Side-chain replacements in a nanobody against a SnoaL-like domain-containing protein

The target, a SnoaL-like domain-containing protein: MHEAREYYRAIDSHAYDDLSELLDPAFVHYRPDRTIEGREGFVEFMREKRPMKDTSHEVRTVYEADEGVAVRGRLLDSEGEALFGFVDVFEFSTAGIAAIYTYSR

The starting nanobody, numbered sequentially along its chain: QWQLVESGGGLVQAGGSLRLSCTASGFTSPILMMGWYRQTAGNEREWVAFILINGRTNYADSVKGRFTISRDNAKNTVYLQMNSLKPEDTAVYYCAALDEDSYYGPLYWGQGTPVTVSS

Computed backbone of the complex, before any changes:
Amino acid sequence: MHEAREYYRAIDSHAYDDLSELLDPAFVHYRPDRTIEGREGFVEFMREKRPMKDTSHEVRTVYEADEGVAVRGRLLDSEGEALFGFVDVFEFSTAGIAAIYTYSR
Amino acid sequence: QWQLVESGGGLVQAGGSLRLSCTASGFTSPILMMGWYRQTAGNEREWVAFILINGRTNYADSVKGRFTISRDNAKNTVYLQMNSLKPEDTAVYYCAALDEDSYYGPLYWGQGTPVTVSS
């Protein structure tokens, strides 16, 4: 649970060293139509390539289980207005966040 | 299978107007953002304007007051009304989009539509 909230804080505050420390070196980000493999590639993408860097993540509900965490939230624009809702499913290893599966709506 | 189809480019005299359009199709989730970038020879693409799913618009300083972005939600189409065109607006204009499932990016890109503004 703490790692999942720190993931969003690190992204929203542009704390990319913190983000890197949260992730397993073999981290994979799964989305319905594409995948980003590797911690280094993901962190560099988030630092340099994201089209919208002035958004924030609102955590609405956190669901914990032994094998992982699911977060239901909303992405907010720079004025704090909701853009859409999401669910992230987090998987962990001994080295950190190993995978995230992101779904919208 | 997704597409971004641009139209409306062409040759126009300085001070004139053009309207670009871009229609999105084949996306598996709602379009979060659509907008326009432009590119001149030898330079990187530069941001021009975008519109978010909630209707908020943003413009580059160089086009504020001259360009207007709008959207027809029923058609998944955005328009860029370009007024008071200057020779400096000459570029290839690219439609760009994000959907909700891939909101971190990268952007989806159209093929580009050339705009030439002559003096």

All structures and effects here are computed predictions, and none has been confirmed by experiment.

What does G105Y+Y108D do to the starting nanobody, the first reference, where G105 makes a backbone hydrogen bond to target R31 and Y108 hydrogen-bonds to target D33 and R34? Predicted affinity falls sharply. No reliable pose emerges, so either crowding at position 105 or the loss of the Y108 bonds could be responsible.

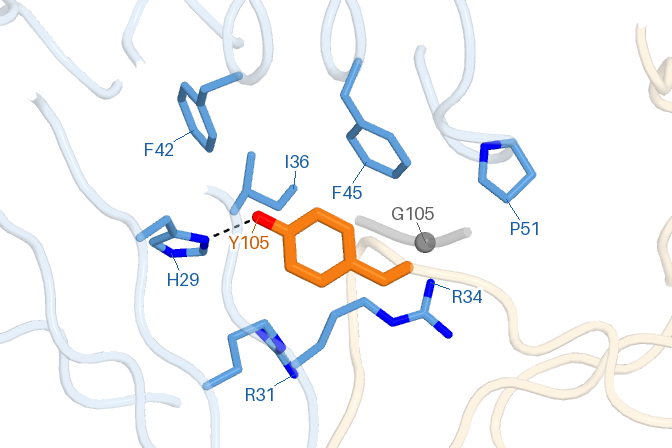
G105Y near target R31, R34 and F45, with the old side chain gray, the new one orange and target residues blue. These views use one predicted model apiece and draw its polar contacts as dashes; a bond that most other predictions lack is treated as absent in the text.

How does E100A+Y103Q fare, given that both original residues touch target F84, and Y103 also meets target L75 and hydrogen-bonds to H57? Computed binding holds about level, and the reference stays. Both new residues keep the F84 contact, while the A100 backbone bonds to target S104 and Q103 to target T102. These hydrogen bonds may offset the loss of the ring.

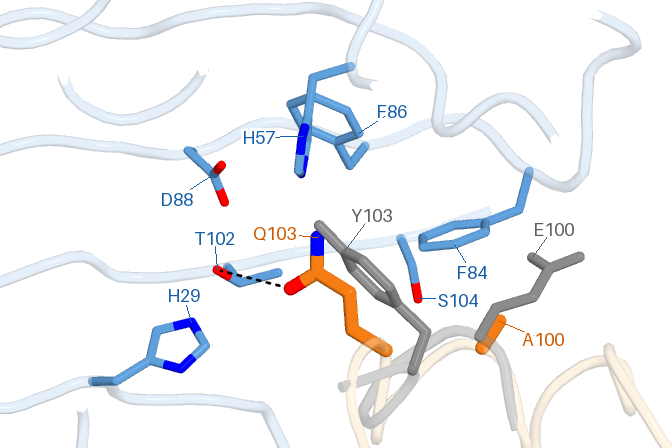
E100A+Y103Q with target H57, F84, T102 and S104.

Binder L52 rests against target L83, and binder E100 against target F84, so what follows from L52W+E100I? The mutant comes out ahead in the prediction and becomes the reference. W52 spans target M52 and L83, while I100 lies against target S104 and R105. Added nonpolar contact may help, though this pair alone cannot show which replacement deserves credit.

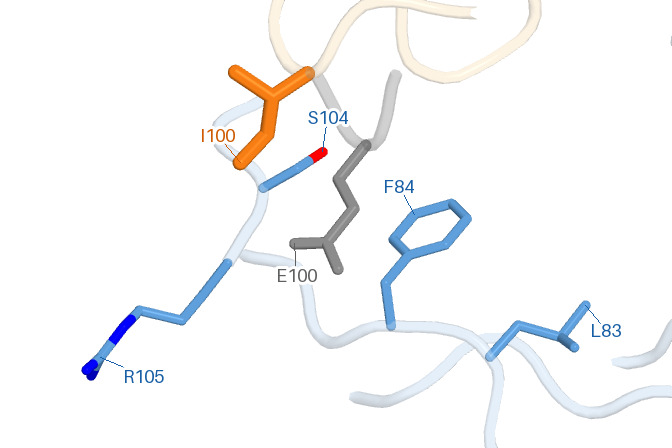
E100I beside target F84, S104 and R105.

What happens with S102R+P106N, when S102 only grazes target R31 and P106 sits against target R34 and F45? It underperforms badly in silico and has no dependable pose. Arginine may be repelled by the target's arginines, and asparagine gives up a nonpolar ring that probably braces the CDR3 loop.

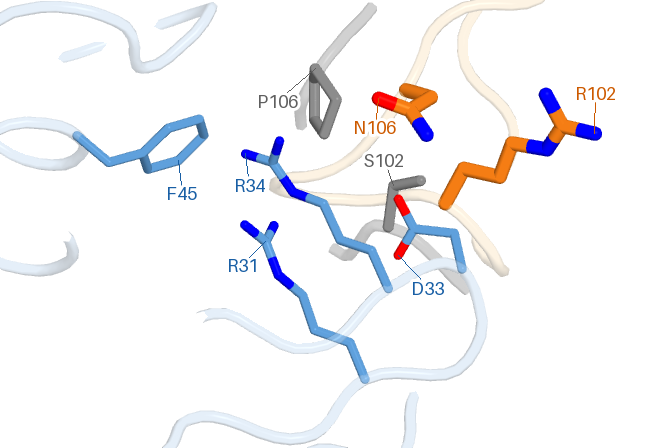
S102R+P106N among target R31, D33, R34 and F45.

Does N58S matter, at a CDR2 position with no lasting target contact? Computed binding goes down steeply. Serine makes no lasting contact either, so the contacts do not explain the result.

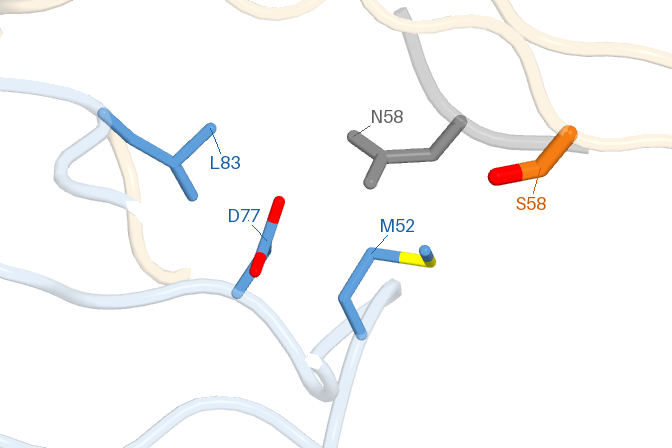
N58S with target M52, D77 and L83.

What about W52L, which replaces the tryptophan lying across target M52 and L83? Predicted affinity rises greatly, making this the reference. Leucine keeps the L83 contact, while binder L32 regains target M52, binder N54 regains target L83, and binder D101 again bonds to target S104. The smaller side chain probably lets its neighbors settle. Only E100I now separates the reference from the start, so the earlier gain belongs to that replacement.

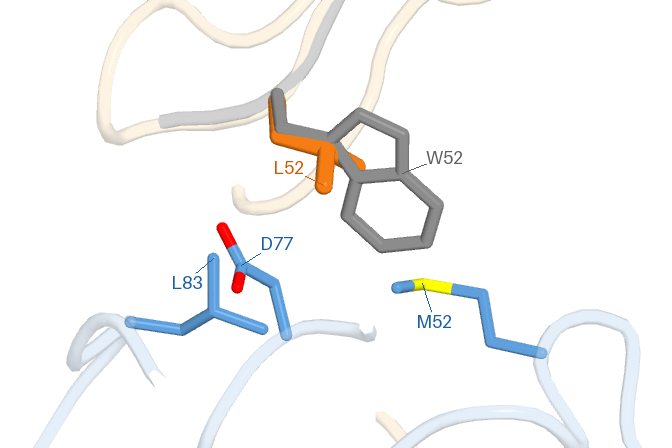
W52L near target M52, D77 and L83, with the old binder laid onto the new pose.

Binder L98 and L107 both lean on target P51, so how does L98N+L107Y compare? It comes out far behind in the prediction. N98 hardly reaches P51, Y107 has no stable contact, and binder Y104 loses its hold on target H57. The nonpolar proline seems better served by leucines than by a polar amide and a bulky ring.

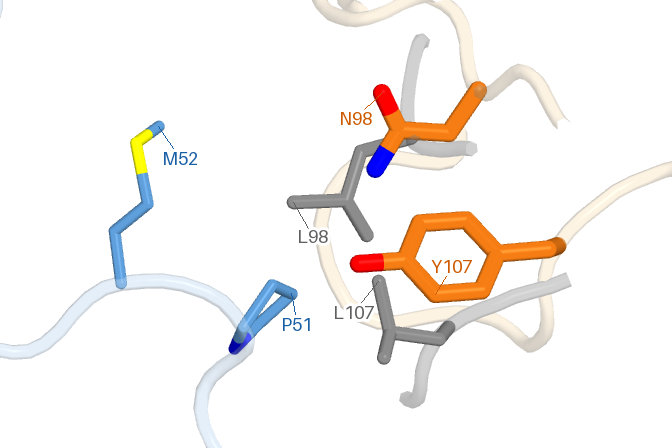
L98N+L107Y beside target P51 and M52.

What is the effect of L32Y+D101P, where L32 nestles among target M52, L83 and F84, and D101 touches target P32 and hydrogen-bonds to S104? Computed binding drops heavily, and the pose becomes uncertain. Tyrosine may overfill the hydrophobic patch, or proline may distort CDR3 while removing a hydrogen bond.

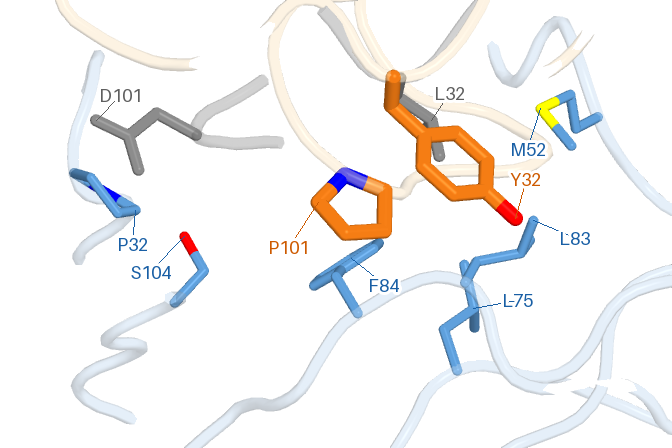
L32Y+D101P laid onto the earlier design's pose, with target P32, M52, L83, F84 and S104.

Binder M33 has no steady partner on the target, so what does M33L change? Predicted affinity is essentially unchanged, and the reference stands. Leucine reaches target M52, but that contact apparently adds little.

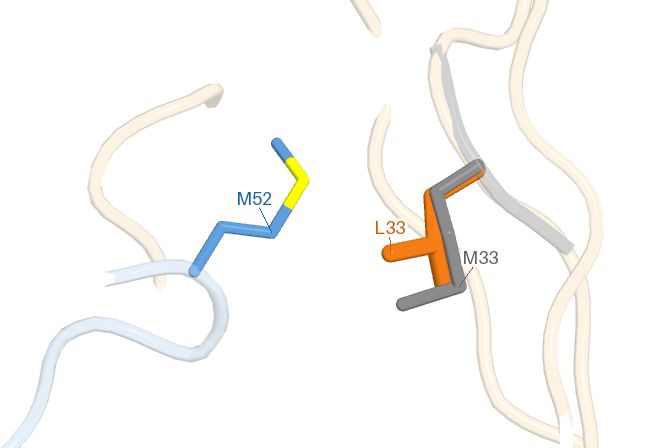
M33L next to target M52.

And M33Y+D99T, which replaces two residues that both lack a steady target contact? This mutant outperforms the reference in silico and takes its place. Y33 lies against target M52, T99 makes no stable contact, and binder D101 loses its bond to target S104. An aromatic ring may suit methionine better than leucine does, or removing a negative charge near target D33 may help; the two effects cannot be separated.

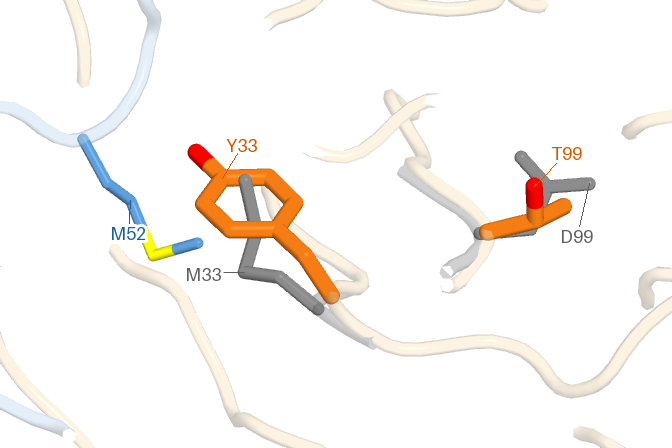
M33Y+D99T with target M52.

What comes of I53A+L98W, given that I53 touches target L83 and L98 touches target P51? Predicted affinity falls a long way. W98 reaches target P51, M52, L75, L83 and F84, but A53 loses contact, and binder L32 lets go of target M52 and L83. Tryptophan may be displacing well-fitted neighbors while alanine leaves a gap.

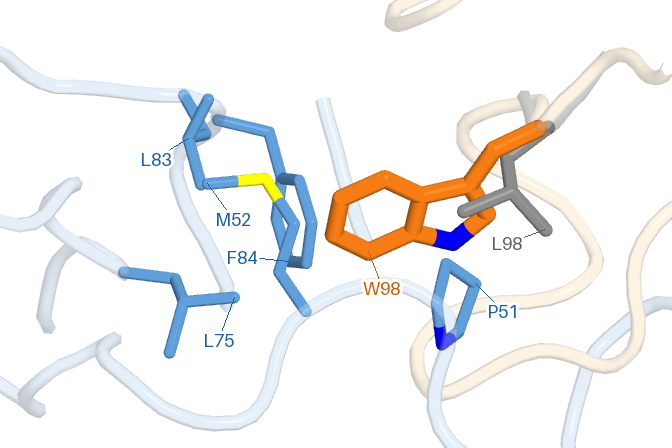
L98W among target P51, M52, L75, L83 and F84.

How does Y103I perform, replacing a ring that lies against target L75 and F84? It finishes far behind in the prediction. Isoleucine keeps only F84, and binder Y104 no longer rests against target H57. A short, branched side chain probably supplies neither tyrosine's reach nor the hydrogen bond that glutamine offers here.

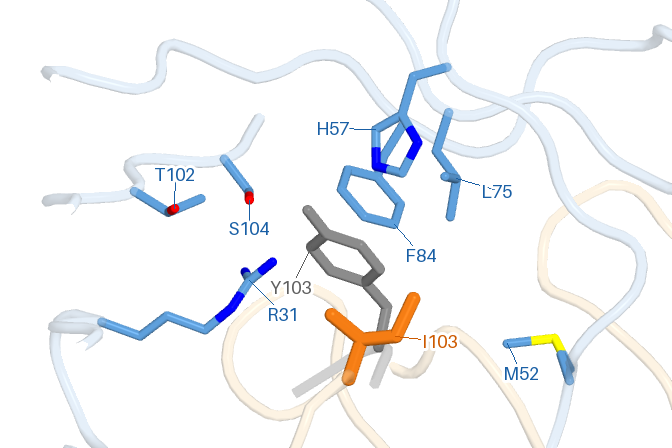
Y103I near target H57, L75 and F84.

What of R56K+Y103L, which replaces that same ring along with an arginine that touches target E79 and forms a salt bridge with D77? Computed binding again goes down sharply. K56 pairs with target D77, E79 and E81, while L103 meets target R31 and F84 but misses L75, and binder Y104 again slips from target H57. The resemblance to Y103I points to position 103, although lysine may contribute.

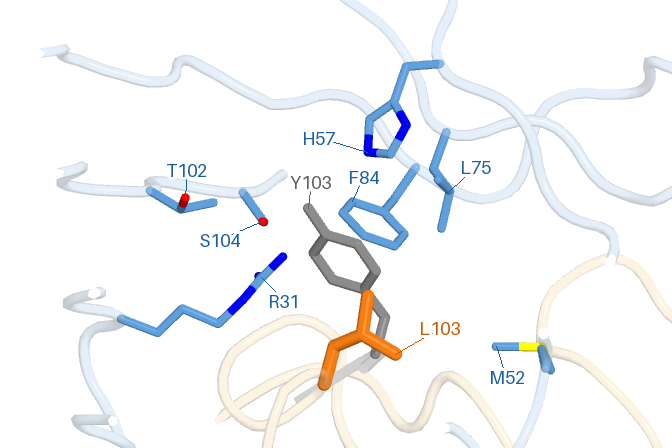
Y103L near target R31, H57, L75 and F84.

Does I53V, which trims one carbon from a side chain touching target L83, make a difference? The mutant runs about even in silico, so the reference is kept. Valine still reaches L83, probably because it retains isoleucine's branching next to the backbone.

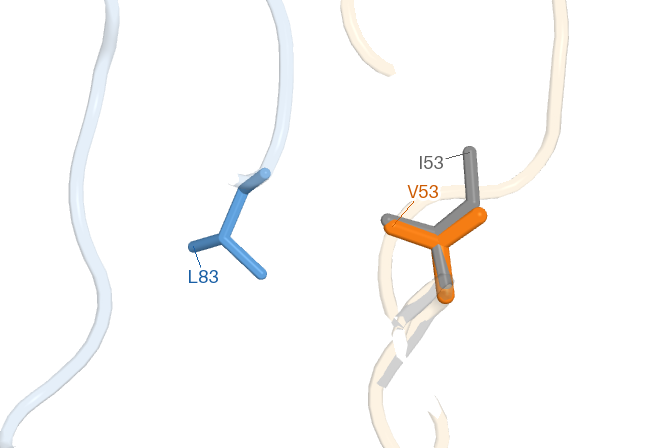
I53V beside target L83.

What does L107F do where leucine meets target P51? Predicted affinity falls. Phenylalanine still touches P51, so the contacts give no clear cause, though a flat ring may fit there less well.

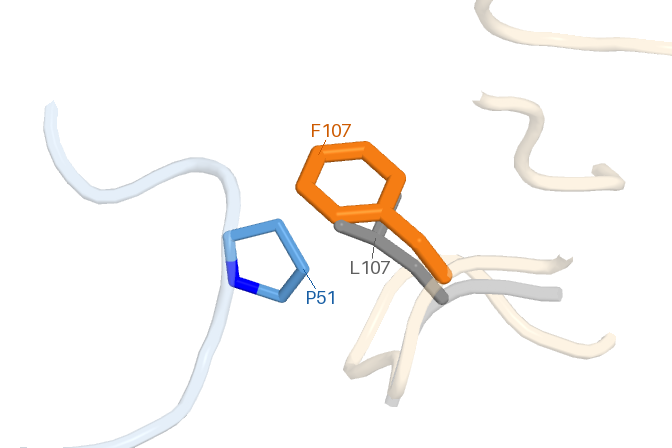
L107F beside target P51.

With binder Y33 against target M52 and binder I53 against target L83, how does Y33G+I53L turn out? It underperforms by a wide margin in silico. Neither new residue holds a contact, and the nanobody shifts, bringing its T28 and S29 into hydrogen bonds with target D33. Losing both hydrophobic contacts probably unseats this side of the interface.

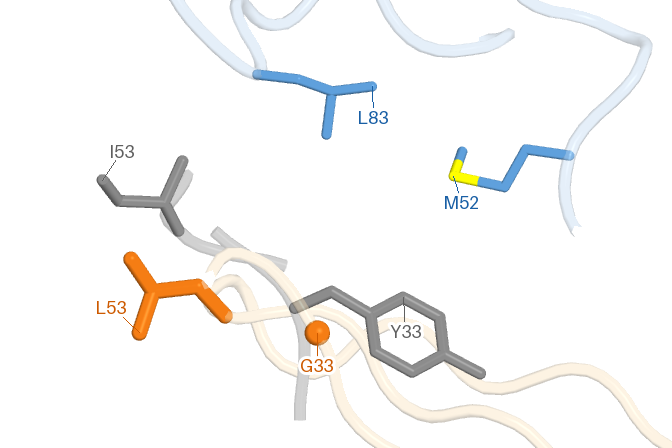
Y33G+I53L with target M52 and L83.

What if I53F puts a ring in place of the isoleucine touching target L83? The mutant comes out behind in the prediction. F53 keeps that contact, but binder N54 loses its own with L83, suggesting that the larger side chain disturbs CDR2.

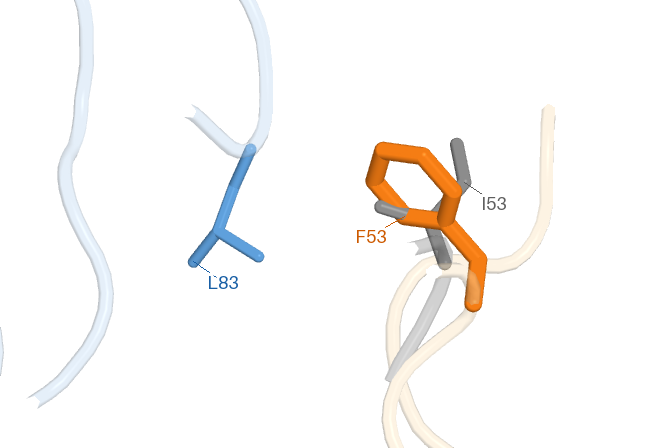
I53F beside target L83.

The best design overall carries M33Y+D99T+E100I and comes out far ahead of the start in the prediction: QWQLVESGGGLVQAGGSLRLSCTASGFTSPILYMGWYRQTAGNEREWVAFILINGRTNYADSVKGRFTISRDNAKNTVYLQMNSLKPEDTAVYYCAALTIDSYYGPLYWGQGTPVTVSS

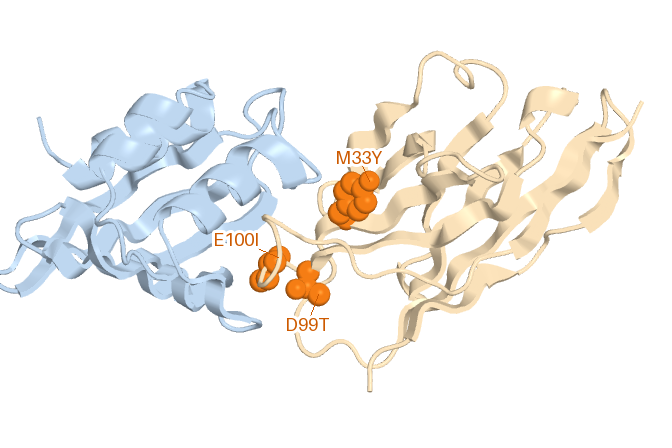
The final complex, with the target pale blue, the binder pale orange and the side chains that differ from the start as orange spheres.

The predictions favor a binder that covers target P51, M52, L83 and F84 with medium-sized aliphatic side chains: leucine at binder positions 32, 52, 98 and 107, and isoleucine or valine at 53. They prefer isoleucine to glutamate at 100, against target F84, S104 and R105, and favor Y33 and T99 as a pair. Binder Y103 is best kept against target L75 and F84, as are G105, P106 and Y108 near target R31 and R34, though those three are only replaced in double mutants. Binder N54 and R56 supply polar bonds to target D77, and binder Y104 to target H57.

The predictions disfavor aromatic bulk at binder positions 52, 53 and 107, and probably at 32 and 98, along with aliphatic residues at 103 and serine in place of N58. On this surface, a side chain that leaves room for its neighbors generally does better in silico than one that simply touches more of the target.